The target is YosS, a deoxyuridine 5'-triphosphate nucleotidohydrolase from the SPbeta prophage. Its binding site spans helix, strand and loop residues, and the binder is a helical miniprotein of 74 residues.

Target sequence: MQIKIKYLDETQTRINKMEQGDWIDLRAAEDVAIKKDEFKLVPLGVAMELPEGYEAHVVPRSSTYKNFGVIQTNSMGVIDESYKGDNDFWFFPAYALRDTKIKKGDRICQFRIMKKMPAVDLIEVDRLGNGDRGGHGSTGTK

Starting binder: GAEEVRRAAVDLINRLLRDPELPQAMRLVLQELLDVIRNVDLDEAEYQEILDAARQTERKFEQGDYEDFERANQ

Modelled complex:
């Protein structure tokens, strides 16, 4: 399957798909200074058209706090399928716990894509009518 | 030591998270601070950074000053 990717300009480091794992690193598009207790959107220098029925999930790298002293403020970034315009660039919402400088090209977060949840109806019932999976005792639901 | 600072940060964060009037934007930030404590190998100075951030969140909550946190979650 294919993701169409547009970079902000020719100066952005290109993503090498041959080196991708389950998560793909994203880089700061420019130098960003953030003071302690300050919030900033860090530009990532990419816009994408995801495959139909998919969305992207953006999270910090395990090293993001130690390297930069920032946390991601929106729990997990969700890039909806409709966010596919030529100017729909991605940002990392950072809160700094110390004065920090993020340099252009620094790997500050990562993403993966997932299929969107299918349409569902929740049907309320009094009983499910099934036997319990985790009975009590040795296989119990702990 | 580092354990005392870690414990102070966790205690403060949990006290704030138990308050039903805490705005959702602050709740998300505090929850992320706990996730860092749980998942990242931190030294005493880094625990102090988290404690400082939790104290700053507490001060803004007491003052009713939510605008920066709300903007960061949009």
């Amino acid at each position: 399957m294919q993701i169409k990717i547009k970079y902000l300009d020719e100066t952005q480091t290109r993503i090498n798909k041959m080196e991708q794992g389950d998560w793909i690193d994203l880089r700061a598009a420019e130098d960003v200074a953030i003071k302690k207790d300050e919030f900033k959107l860090v530009p990532l220098g990419v816009a994408m058209e995801l495959p139909e029925g998919y969305e992207a999930h953006v999270v910090p790298r395990s090293s993001t706090y130690k390297n930069f002293g920032v946390i991601q403020t929106n729990s997990m970034g969700v890039i909806d399928e409709s966010y596919k315009g030529d100017n729909d660039f991605w940002f990392f919402p950072a809160y700094a716990l110390r004065d920090t400088k993020i340099k252009k090209g620094d790997r500050i977060c990562q993403f993966r894509i997932m299929k969107k949840m299918p349409a569902v109806d929740l049907i309320e019932v009094d009983r499910l009518g099934n036997g319990d999976r985790g009975g009590h005792g040795s296989t119990g639901t702990k | 030591g580092a354990e005392e600072v870690r414990r102070a940060a966790v205690d403060l964060i949990n006290r704030l998270l138990r308050d039903p009037e805490l705005p959702q934007a602050m709740r998300l930030v505090l929850q992320e601070l706990l996730d860092v404590i749980r998942n990242v190998d931190l030294d005493e100075a880094e625990y102090q950074e988290i404690l400082d951030a939790a104290r700053q969140t507490e001060r803004k909550f007491e003052q009713g000053d939510y605008e920066d946190f709300e903007r960061a979650n949009q």

At the site, target F39, Y65, I71, Y95 and L97 offer nonpolar surface, while target K36, K66 and R98 carry positive charge. All structures and binding effects here are computed, and none is measured. Each round mutates the incumbent, the best binder so far, which is initially the starting design.

Round 1 makes E49R and D52P in helix 3. Binder E49 hydrogen-bonds to target Y65 and forms a salt bridge with target R98, while binder D52 pairs with target K36. The variant is predicted to be far less able to bind, and it has no reliable pose. Arginine probably repels target R98 and proline may disrupt the helix, but their effects cannot be separated.

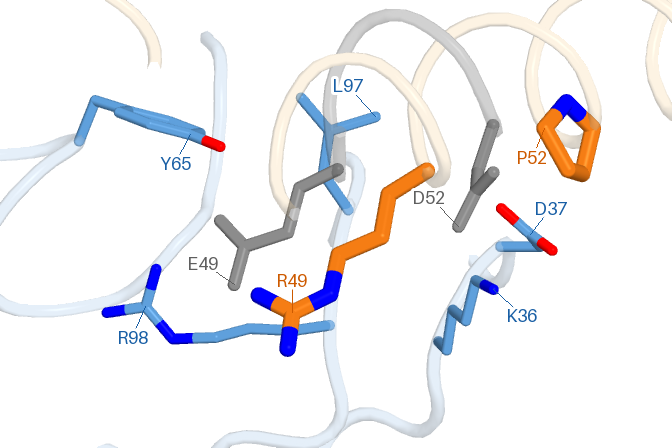
E49R and D52P near target K36, Y65 and R98, with old side chains gray, new ones orange and target residues blue. Dashes in these pictures mark polar contacts in a single prediction; the discussion ignores those that don't recur across predictions.

Round 2 makes I50W and A53D, replacing helix 3 residues that rest against target L97. The change is expected to hurt binding badly. No dependable complex emerges. Tryptophan may be too bulky, and aspartate may bury a charge against the leucine.

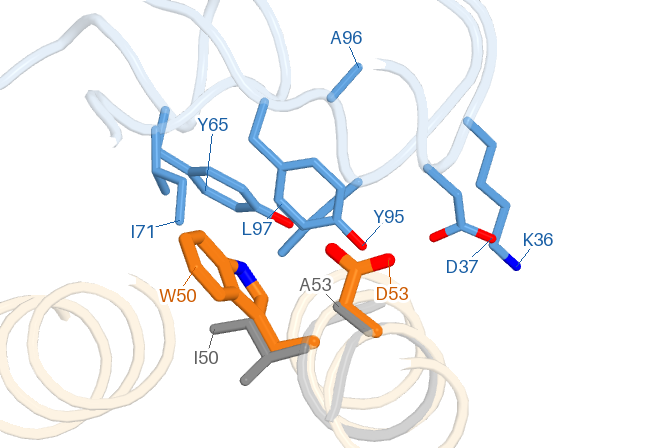
I50W and A53D laid onto the earlier pose, near target Y65, Y95 and L97.

Round 3 makes E32D and N73E. Binder E32 in helix 2 lies against target I71, and binder N73 in helix 4 grazes target T73 and N74. With both applied, predicted binding is greatly reduced. The pose is uncertain, though a shorter acid at 32 could lose packing while keeping its charge near nonpolar surface.

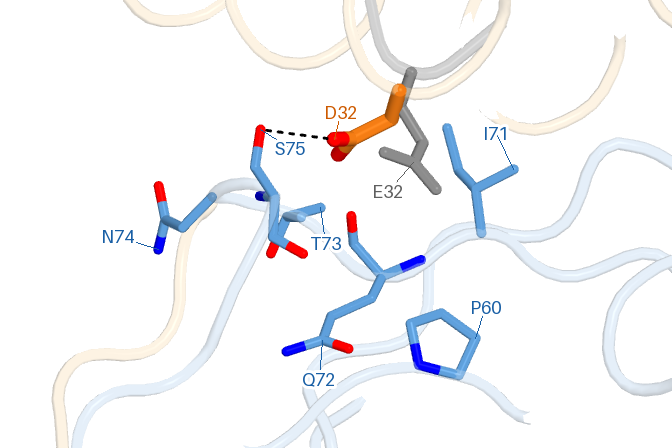
E32D beside target I71, Q72 and S75.

Round 4 makes D41E and D52K. Binder D41, in a loop, hydrogen-bonds through its backbone to target K66, and binder D52 pairs with target K36. So edited, the binder is expected to bind much less strongly. It cannot be placed reliably, possibly because lysine at 52 turns an attraction into repulsion.

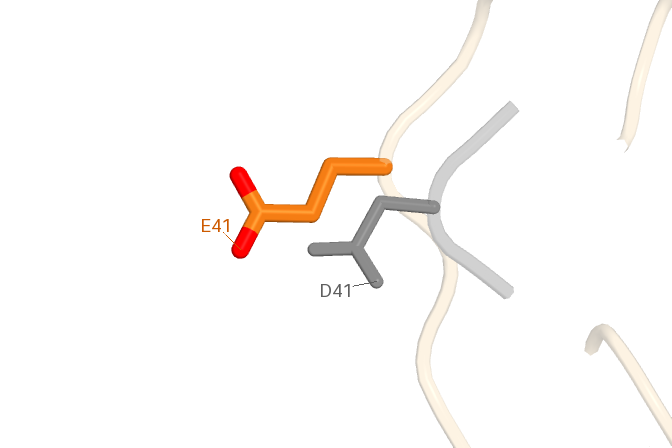
D41E, with no target residue close enough to draw.

Round 5 makes L33F and E49K. Binder L33 in helix 2 contacts target I71 and L97, and binder E49 engages target Y65 and R98. Modelled engagement falls far below the incumbent's, with no settled pose. The ring may crowd its neighbours, and lysine again puts a positive charge by target R98.

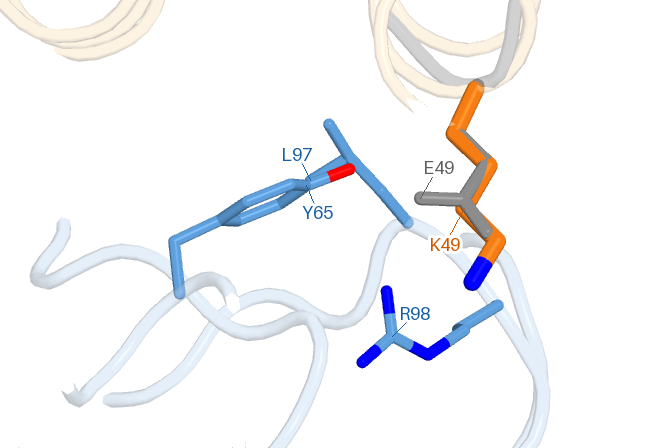
E49K laid onto the earlier pose, near target Y65, L97 and R98.

Round 6 makes L33V and E49Q, acting on those same contacts. This variant is computed to be much less able to bind, and its placement is unresolved. Valine may fall short of target I71 and L97, while glutamine can hydrogen-bond but cannot form a salt bridge.

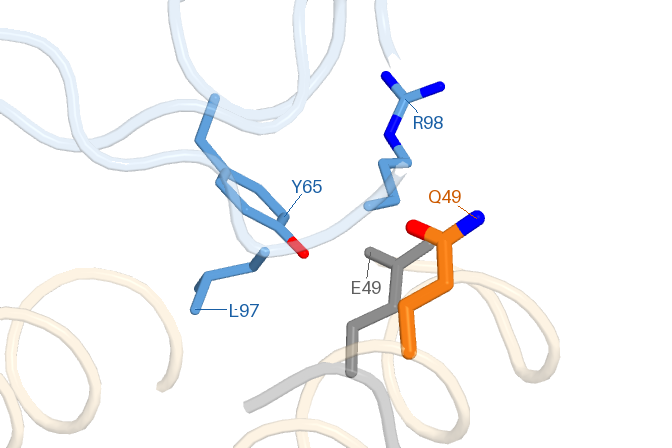
E49Q beside target Y65, L97 and R98.

Round 7 makes L28V and E49D. Binder L28 in helix 2 only brushes target T73 and S75, whereas binder E49 bonds to target Y65 and R98. The change is predicted to hurt binding severely, leaving no trustworthy pose. Aspartate keeps the charge, so reach may matter too, although valine could also weaken helix 2.

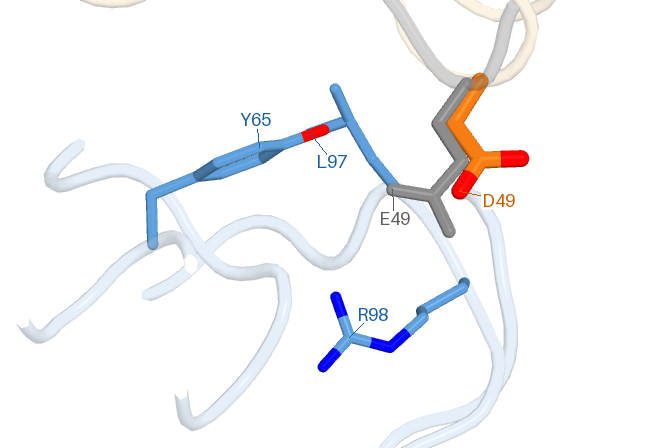
E49D near target Y65, L97 and R98.

Round 8 makes E46Q and F69L. Binder E46 in helix 3 touches target Y65 and pairs with target K66, while binder F69 in helix 4 meets target F39. With these applied, modelled binding drops sharply. No clear pose results, and losing either the salt bridge or the aromatic pairing could explain it.

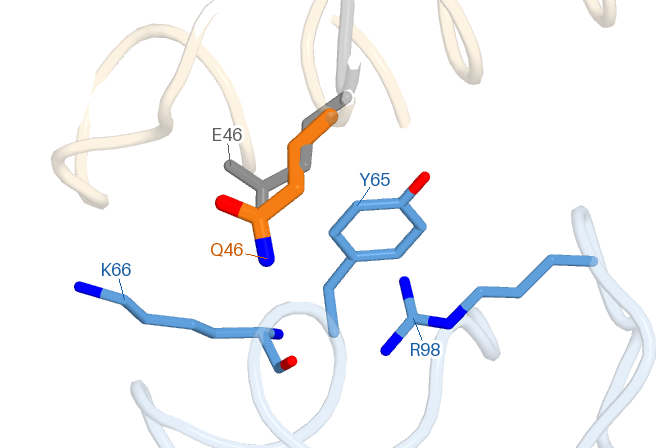
E46Q beside target Y65, K66 and R98.

Round 9 makes D52Y and A72E. Binder D52 pairs with target K36, and binder A72 in helix 4 sits against target F39, with a backbone hydrogen bond to target T73. The edited binder is expected to bind far less strongly. Its contacts are unresolved, but tyrosine gives up the charge pair and glutamate may suit the target's ring poorly.

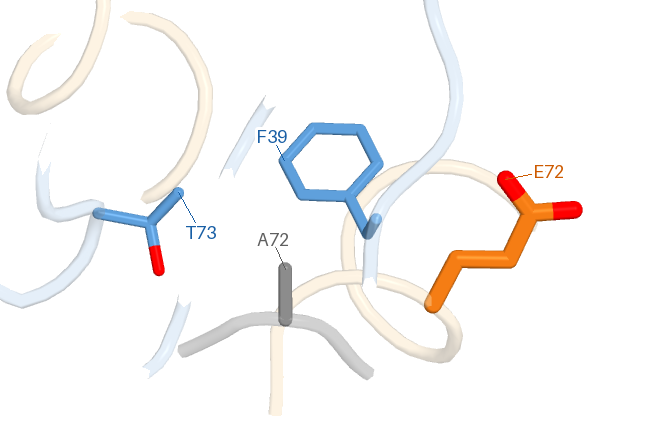
A72E laid onto the earlier pose, near target F39 and T73.

Round 10 makes V40Y and A72H. Binder V40, in the loop, leans on target K66, and binder A72 meets target F39 and T73. Predicted engagement is far below the incumbent's. No convincing pose appears, perhaps because rings fit poorly where compact side chains sat.

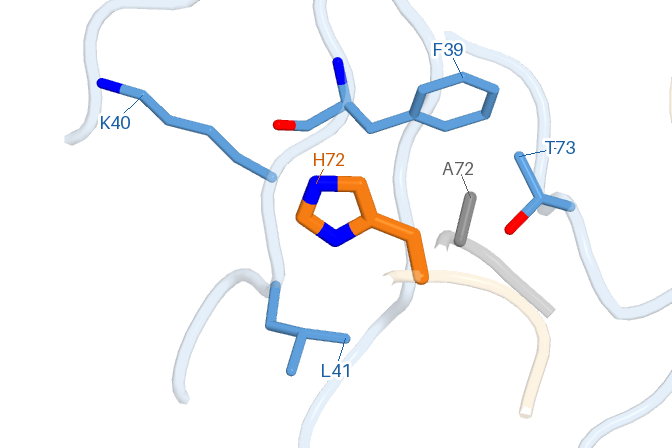
A72H beside target F39 and T73.

Round 11 makes V40W and E49Y, replacing the valine on target K66 and the glutamate bonded to target Y65 and R98. The variant is modelled as far less able to bind, with no reliable placement. Crowding at the loop and a missing salt bridge are both plausible causes.

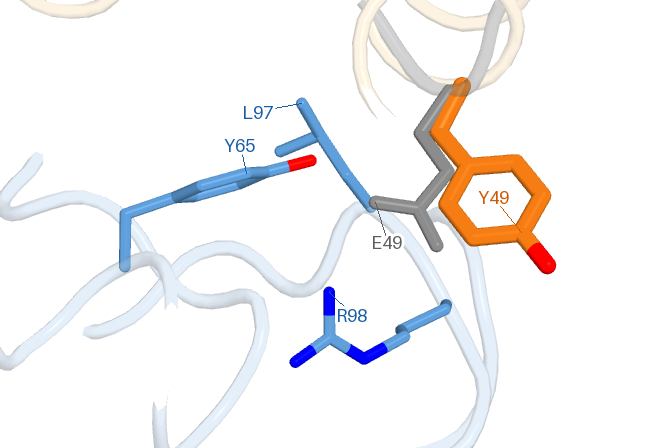
E49Y laid onto the earlier pose, near target Y65, L97 and R98.

Round 12 makes D41E and A72L, at residues whose backbones bond to target K66 and T73, respectively. The change is predicted to hurt binding. Binder E41 only grazes target K66, and binder L72 keeps the contact with target F39 but loses the hydrogen bond. Binder V29 also leaves target Y95, suggesting that the longer side chains shift the fit.

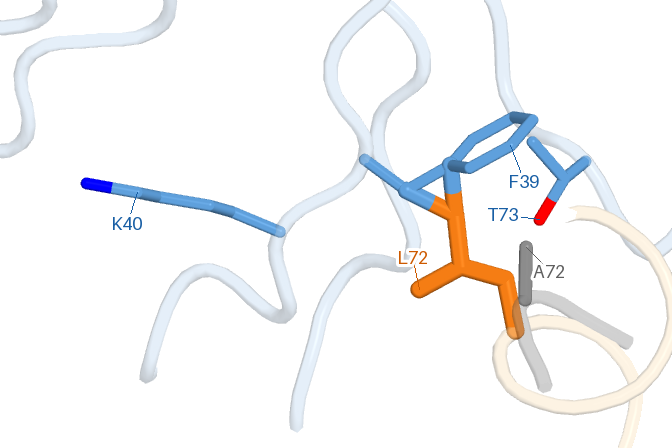
A72L near target F39, K40 and T73.

Round 13 makes A53G and F69S, where the binder rests on target L97 and F39, respectively. With both applied, computed binding is greatly reduced. Binder G53 only skims target D37 and L97, binder S69 has no lasting contact, and binder I50 loses target L97. Lost nonpolar packing is the likely cause. The starting design is still the incumbent.

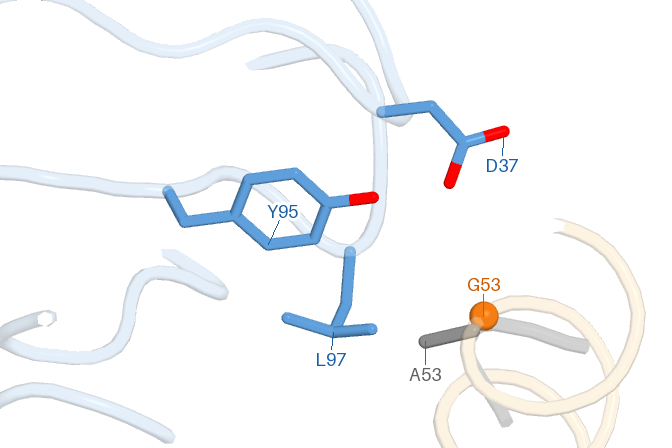
A53G beside target D37, Y95 and L97.

Round 14 makes V29T and I50F. Binder V29 in helix 2 contacts target F39 and Y95, and binder I50 contacts target L97. So edited, the binder is expected to bind more strongly, and both mutations enter the incumbent. Binder F50 reaches target Y65 as well as L97, while binder T29 keeps only target Y95 and binder A72 loses its bond to target T73. The ring's broader packing plausibly outweighs these losses, though neither mutation is tested alone.

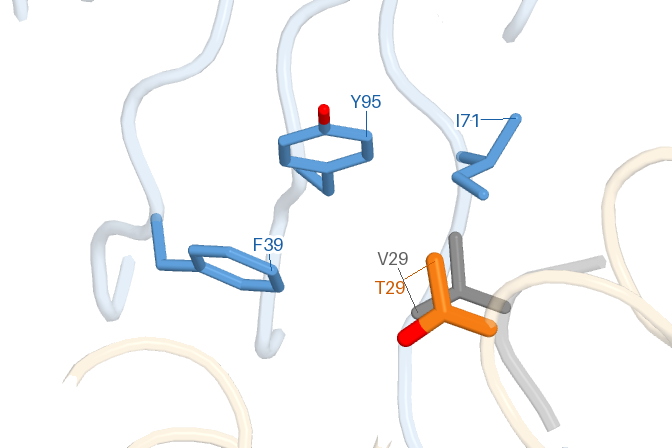
V29T near target F39, I71 and Y95.

Round 15 makes N14Q and F50L. Binder N14 in helix 1 has no persistent target contact, while binder F50 spans target Y65 and L97. Modelled engagement falls far below that of the incumbent, which stays. No dependable pose remains. Since isoleucine supports a pose at 50, shape may matter as well as size, but an effect of N14Q on the fold cannot be excluded.

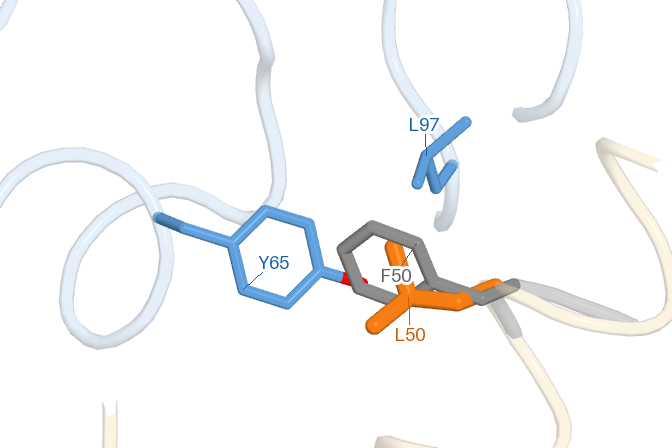
F50L beside target Y65 and L97.

Round 16 makes E32S and Q56F. Binder E32 lies against target I71, and binder Q56 in helix 3 against target D37. The variant is predicted to be better able to bind, and it becomes the incumbent. Binder S32 hydrogen-bonds to the backbone of target Q72 and S75 and to the S75 side chain, while binder F56 contacts target D37 and Y95. Elsewhere, binder E49 gains target L97, binder A53 gains target Y95 as binder T29 loses it, and binder A72 recovers its bond to target T73. A small neutral hydroxyl may suit this polar stretch better than either acid, and the ring may extend the nonpolar patch, but the credit cannot be divided.

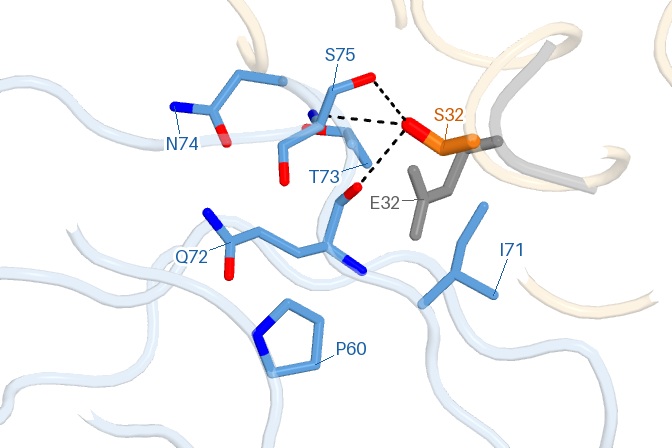
E32S near target I71, Q72 and S75.

The best design carries V29T, E32S, I50F and Q56F. It is predicted to bind far better than the start, and its interface is modelled with confidence.

Final binder: GAEEVRRAAVDLINRLLRDPELPQAMRLTLQSLLDVIRNVDLDEAEYQEFLDAARFTERKFEQGDYEDFERANQ

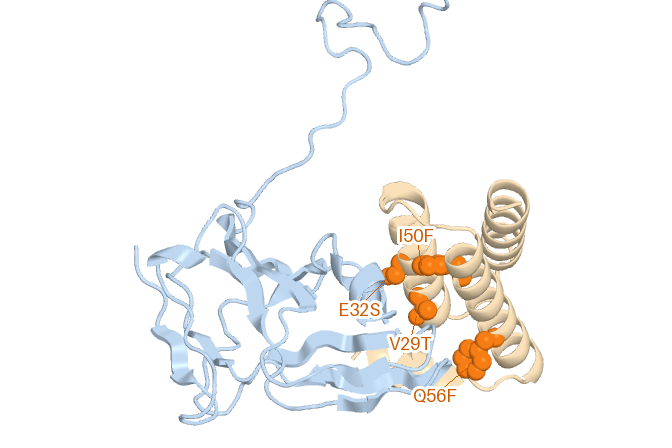
The final complex, with the target pale blue, the binder pale orange and side chains that differ from the start as orange spheres.

For this target, the predictions favor a nonpolar centre in which binder L33, V36, L42, F50, A53 and F56 cover target Y65, I71, Y95 and L97. Around it, they favor acids at binder E46, E49 and D52, facing target K66, R98 and K36, respectively, and a small hydrogen-bonding side chain at binder position 32. Binder V40 and D41 hold the loop against target K66, while binder D68, aromatic F69 and compact A72 meet target F39.

The predictions disfavor replacing those salt-bridging acids, enlarging binder positions 40, 41 or 72, resizing 33, putting tryptophan or leucine at 50, and giving up nonpolar contact at 53 or 69. Every mutation is tried in a pair, so each preference at a single position remains an inference.